Fitting a minibinder to an archaeal adenylate cyclase

The surface this binder covers is built around a beta strand, with a neighbouring helix and several loops alongside it, and it carries a mix of nonpolar and charged side chains. It belongs to an adenylate cyclase from an unclassified Candidatus Micrarchaeota, and the sequence here may be just one domain of that protein.

Target sequence: MGVETEVKFAMRSAAFARRLLKKAGARRLGKVSEHNECFDLPGGVLKKRKMLLRLRRDGRVRVTLKLKPGSDRRFKVRTEIEFEASDFAEARRFFEALGFRKWYVYEKKRESWLLAGCRVEVDELYFGAFIELEGSKAAIRKACARLGLKLSEGLTYSYFSLERKSKC

The starting minibinder, 81 residues long: GNIIYVVVRHQGRTRVYEARNPAEALKIVLRLIYQVNRADAAAAGLEDDDEDDRALLALLRRVGPALFPSDEELEAFLRQP

In silico complex, binder last:
Amino acid sequence: MGVETEVKFAMRSAAFARRLLKKAGARRLGKVSEHNECFDLPGGVLKKRKMLLRLRRDGRVRVTLKLKPGSDRRFKVRTEIEFEASDFAEARRFFEALGFRKWYVYEKKRESWLLAGCRVEVDELYFGAFIELEGSKAAIRKACARLGLKLSEGLTYSYFSLERKSKC
Amino acid sequence: GNIIYVVVRHQGRTRVYEARNPAEALKIVLRLIYQVNRADAAAAGLEDDDEDDRALLALLRRVGPALFPSDEELEAFLRQP
């Protein structure tokens, strides 16, 4: 299921995020480790059009193309095209043969939860921990209320942007 | 499996295309990239000869010979609804 609407919140730690979710009565769905590589053409063709091409391995190999986000400033809303590939290295070679070059690599541990019809992802990266809420805008607002999160403090930045901010 | 599912999530709708093999899936992806970018540009009032659009088309034409016998067939395929 592709998630078109999302918002992120920075957390002190993944453990803190889990405590919030447990206290709120969320249901734990599982945990995966992800390896992600983002690709673009020379000159930043996709970046200039606010598009993102990502190859992800997390037990499956998935190719995701995210199109330009909508104008909503509170939520990140994007069209997504996605399919599964059979092999990560072959998919990478395919994109490289098309002229794409890798420009960003990130690892994260993702623990998935369900709360009030909203998927809540606890993401742990080397530079920080985050919660991503994915679902309808109404479900996200309800989940924020139950977690004690102020939607006005939500983030719509990519992990690339968040990593860059962490280094300043 | 034998069926590859290309899933498109656009404006709150999910559409699923079936492909019988990787080449068919790749053709579908190329068309979707092209047509959605064109539709978004048209909705925003942008011209077709934007430098970035030309670079995207040039790349698609570099890949096209692996999937299509000619540039004309590639372009016709990309423009099909």
């Amino acid at each position: 299921m592709g998630v078109e609407t999302e918002v992120k919140f920075a957390m002190r730690s993944a453990a803190f995020a889990r405590r919030l979710l447990k206290k709120a009565g969320a249901r734990r769905l599982g945990k995966v480790s992800e390896h992600n590589e983002c690709f673009d053409l020379p000159g930043g063709v996709l970046k200039k059009r606010k598009m993102l091409l990502r190859l992800r391995r997390d037990g499956r190999v998935r190719v995701t193309l995210k199109l330009k986000p909508g104008s909503d400033r509170r939520f990140k809303v994007r069209t997504e095209i996605e399919f599964e590939a059979s092999d990560f290295a072959e998919a990478r070679r395919f994109f490289e043969a098309l002229g794409f070059r890798k420009w960003y690599v990130y690892e994260k541990k993702r623990e998935s939860w369900l709360l009030a019809g909203c998927r809540v992802e606890v993401d742990e990266l080397y530079f920080g921990a985050f919660i991503e809420l994915e679902g309808s805008k109404a479900a996200i607002r309800k989940a924020c209320a139950r977690l004690g999160l102020k939607l006005s403090e939500g983030l719509t930045y990519s992990y690339f942007s968040l990593e860059r901010k962490s280094k300043c | 499996g034998n069926i590859i599912y290309v899933v498109v999530r656009h404006q709150g709708r999910t559409r699923v295309y079936e492909a019988r093999n990787p080449a068919e899936a790749l053709k579908i992806v190329l068309r979707l990239i092209y047509q959605v970018n064109r539709a978004d540009a048209a909705a925003a009032g942008l011209e077709d000869d934007d430098e970035d659009d030309r670079a995207l088309l040039a790349l698609l034409r570099r890949v096209g010979p692996a999937l299509f016998p000619s540039d004309e067939e590639l372009e016709a395929f990309l423009r099909q609804p």

All structures and outcomes here come from computation, not from experiment. Each round makes one edit to the working design, the best version so far, and is judged against it.

What happens with P22L, in the binder's first helix? The modelled interaction gets far stronger, and the edit is kept. The starting design cannot be placed reliably on the target, whereas the edited one settles with Leu22 against the target's Phe83 and Phe94. Leucine probably offers these aromatic rings a nonpolar partner with more reach than proline.

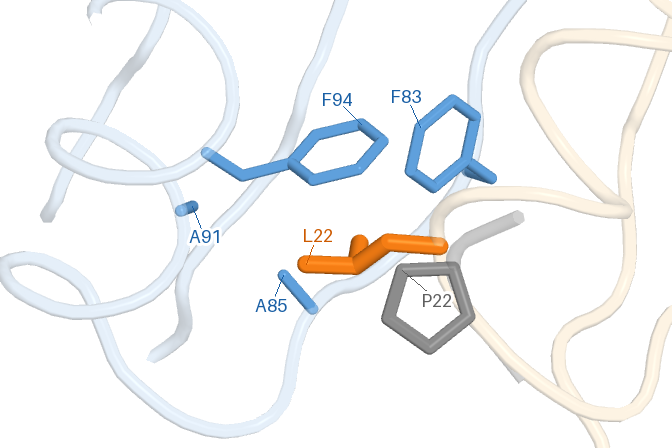
P22L, with the old binder overlaid on the new pose, the old side chain gray, the new one orange, and target residues Phe83, Ala85, Ala91 and Phe94 blue. Only one of the repeated predictions is pictured each time, with dashes for its possible hydrogen bonds; the discussion ignores those that don't recur across predictions.

Does R13E, a charge reversal in the second strand, matter? It scores about level, so the working design stands. Arg13 has no consistent partner, and glutamate only grazes the target's Gly2. Hydrogen bonds from the backbone of binder Gln11 and Gly12 to target Glu4 disappear at no evident cost.

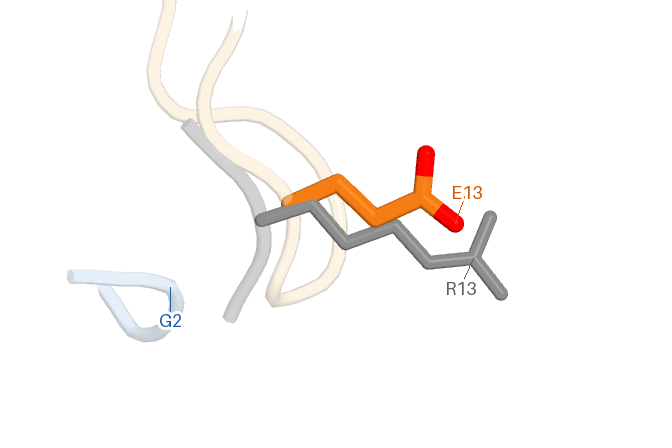
R13E beside the target's Gly2.

How does V29L fare in the first helix? It is predicted to weaken binding and is dropped. Val29 rests on the target's Ile81 and Phe83, while leucine meets target Leu65 instead, and binder Leu59 and Arg62 lose contacts too. The shorter valine seems to fit the target strand better.

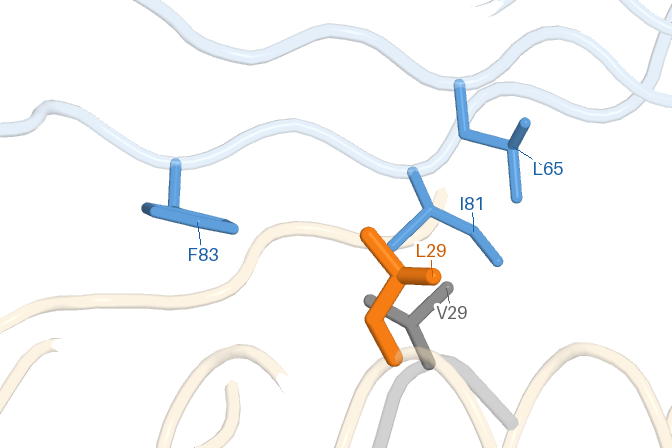
V29L among target residues Leu65, Ile81 and Phe83.

What about R62Q, in the second helix? Predicted binding hardly moves, and arginine stays. Arg62 lies against the target's Leu41, whereas glutamine only skims that residue and nearby Val45. New contacts from binder Leu59 and Leu67 may make up the difference.

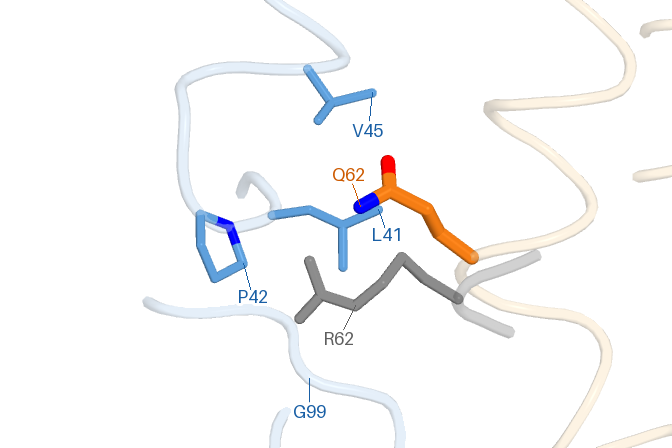
R62Q near the target's Leu41, Pro42 and Val45.

What does A66Y do, a turn further along? It scores much like the working design and is not kept. Ala66 just reaches the target's Leu98, and tyrosine sits against both Ala97 and Leu98. Binder Val29 meanwhile loses touch with target Ile81, which may offset the added packing.

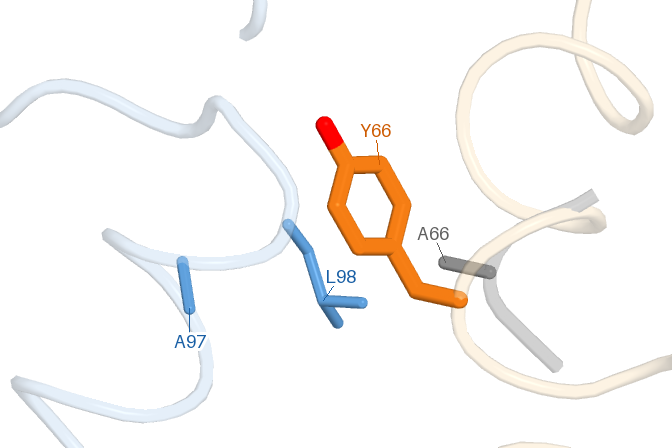
A66Y with the target's Ala97 and Leu98.

How does the first helix take A25I? The modelled interaction gets much weaker, so alanine remains. Both side chains touch the target's Phe83, but with isoleucine, binder Val6 loses that ring, and the hydrogen bonds to target Glu4 go as well. The extra bulk probably props the surfaces apart.

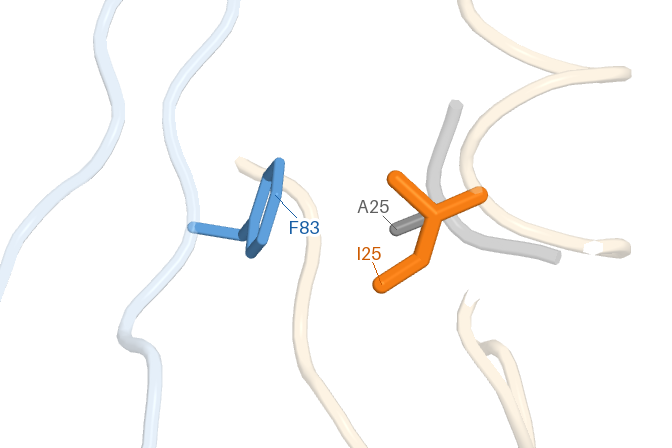
A25I next to the target's Phe83.

Does E51L, in the second helix, make a difference? It is expected neither to help nor to hurt, and is left out. Neither glutamate nor leucine holds a contact with the target here, so the new nonpolar side chain presumably has nothing to bury itself against.

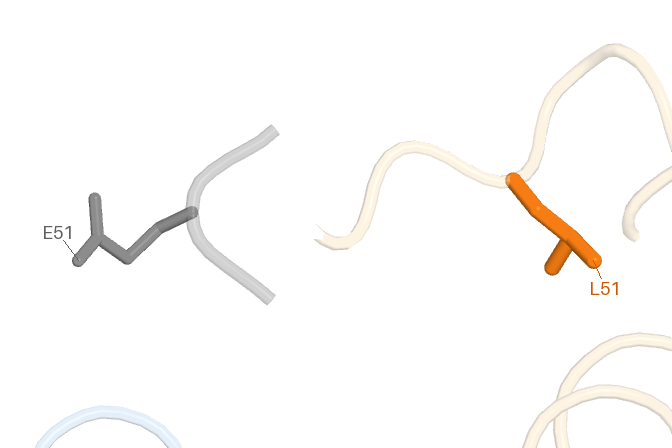
E51L, with the old binder overlaid on the new pose and no target residue near enough to draw.

And V8H, in the first strand? The modelled interaction is about the same, and valine stays. Histidine lies against the target's Ile81 as valine does, suggesting that this position has room for a larger, more polar group.

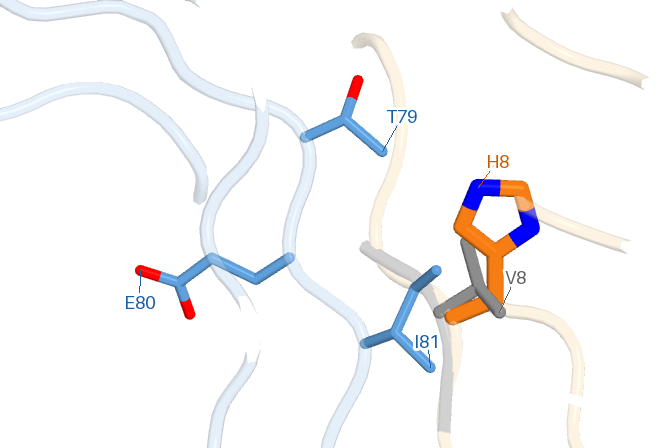
V8H alongside the target's Thr79, Glu80 and Ile81.

What comes of I33F, in the first helix? It scores below the working design and is set aside. Ile33 touches the target's Met51 and Leu65, and phenylalanine extends this to target Leu67. However, binder Gln11 loses its hydrogen bond to target Glu4, and binder Leu56 leaves target Arg49. Accommodating the rigid ring may shift the binder.

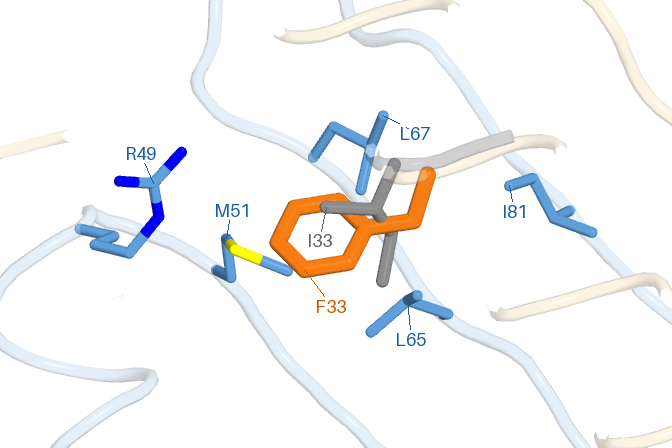
I33F with target residues including Met51, Leu65 and Leu67.

Does A55E, in the second helix, change the picture? Predicted binding holds roughly steady, and the edit is not retained. Ala55 brushes the target's Arg49. Glutamate could in principle form a salt bridge with it, but makes no lasting target contact in the model.

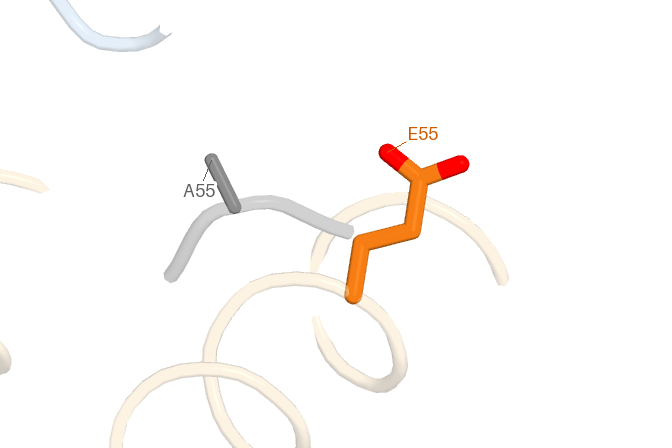
A55E, with the old binder superimposed on the new pose and no target residue in drawing range.

How does L26V play out in the first helix? It is predicted to strengthen binding and joins P22L in the working design. Leu26 contacts the target's Phe94, while valine meets both Phe94 and Phe95. The second helix gains a contact with target Leu98 and loses those with target Leu41 and Leu46. A shorter side chain may let the binder sit closer to the aromatic patch.

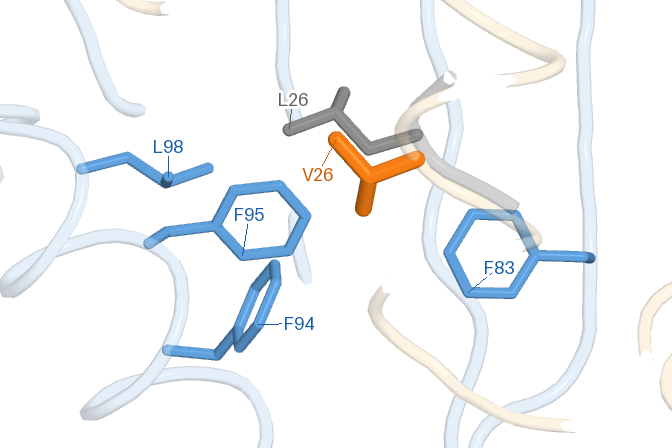
L26V among the target's Phe83, Phe94, Phe95 and Leu98.

What about L32A, further along that helix? The modelled interaction gets stronger, and the edit is carried forward. Alanine touches the target's Ile81 as leucine does, and binder Arg62 regains target Leu41. Less bulk may ease the fit, though the contacts do not clearly explain the gain.

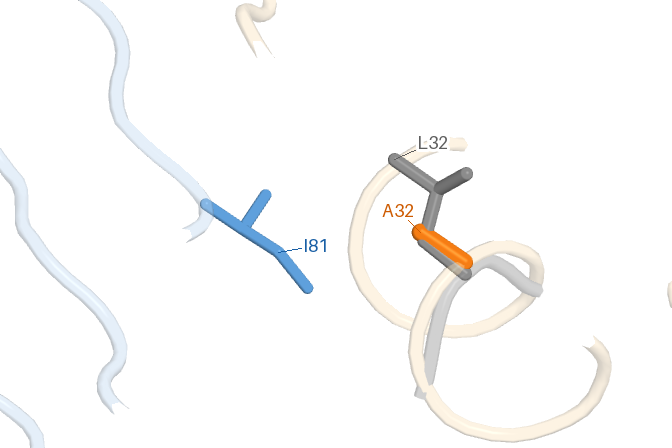
L32A beside the target's Ile81.

How does the neighbouring edit I33L compare? It scores on a par with the working design, which keeps isoleucine. Ile33 now touches only the target's Leu65, while leucine also reaches target Met51 and Leu67. As with phenylalanine, touching more residues from here brings no predicted benefit, although the smaller leucine is tolerated.

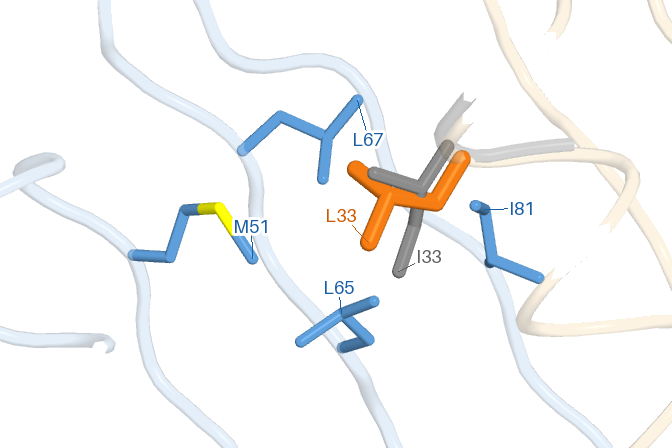
I33L with the target's Met51, Leu65, Leu67 and Ile81.

What does T14E do in the second strand? Predicted binding is essentially unchanged, so threonine stays. A glancing contact with the target's Gly2 gives way to an equally faint one with its Met1, probably too peripheral to matter.

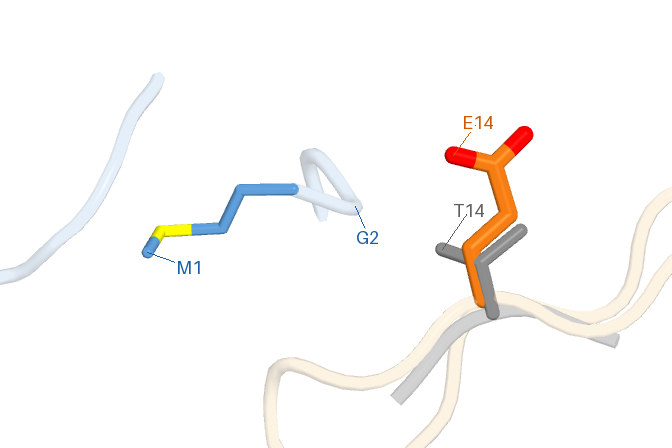
T14E near the target's Met1 and Gly2.

How does A25W fare, back in the first helix? It is expected to hurt badly and is discarded. Ala25 sits against the target's Phe83, but with tryptophan the binder no longer has a reliable placement. Together with A25I, this suggests a space too tight for a large side chain.

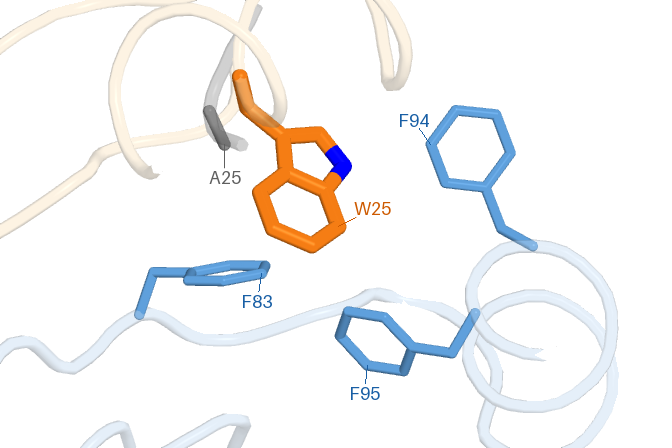
A25W with the target's Phe83, Phe94 and Phe95.

What follows from V7P, in the first strand? It scores far below the working design and is rejected. Val7 makes a backbone hydrogen bond with the backbone of the target's Glu82, which proline merely grazes. Binder Arg9 also loses its backbone pairing with target Glu80, and binder His10 loses both its hydrogen bond and its packing with target Thr79. Proline lacks an amide hydrogen and restricts the backbone, so it probably unzips the paired strands.

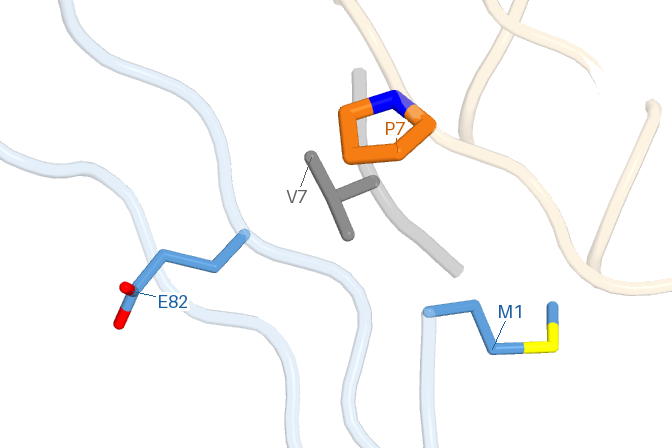
V7P beside the target's Met1 and Glu82.

The best design of the series carries P22L, L26V and L32A. It scores far above the start, and its interface is predicted with confidence.

Final sequence: GNIIYVVVRHQGRTRVYEARNLAEAVKIVLRAIYQVNRADAAAAGLEDDDEDDRALLALLRRVGPALFPSDEELEAFLRQP

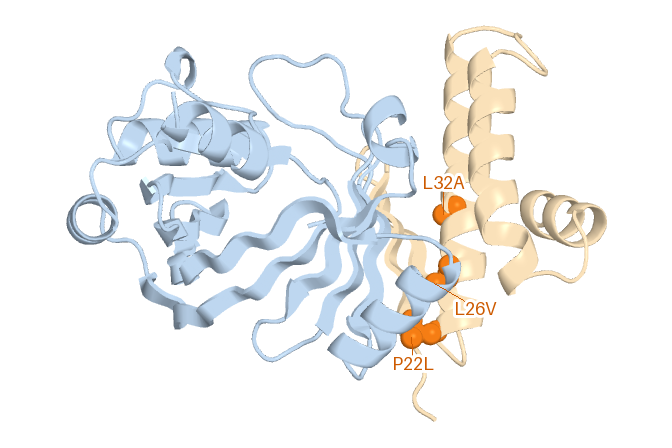
The whole final complex, with the target pale blue, the binder pale orange and the side chains that differ from the start as orange spheres.

Against this target, the predictions favor a binder that pairs with the target's strand and covers the nonpolar surface beside it. Binder Val7 and Arg9 bond backbone to backbone with target Glu82 and Glu80, and binder His10 bonds to target Thr79. From the same strand, Ile4 and Val6 rest on the target's Phe83, and Val8 on its Ile81.

Along the first helix, the predictions favor nonpolar side chains of the proper size. Leucine at 22 reaches the target's Phe83 and Phe94, alanine at 25 leaves room for Phe83, and valine at 26 meets Phe94 and Phe95. Valine at 29 and alanine at 32 lie along the target strand, while 33 accepts isoleucine or leucine. The second helix adds contacts from Arg62, Val63 and Leu67 to the target's Leu41, Phe100 and Leu98, though the edits tried in that helix and in the second strand change little.

The things to avoid, by these predictions, are proline at binder position 7 or 22, bulk at 25, and phenylalanine at 33. At 26, 29 and 32, leucine scores below the smaller alternative, so this surface appears to reward a close fit more than sheer nonpolar bulk.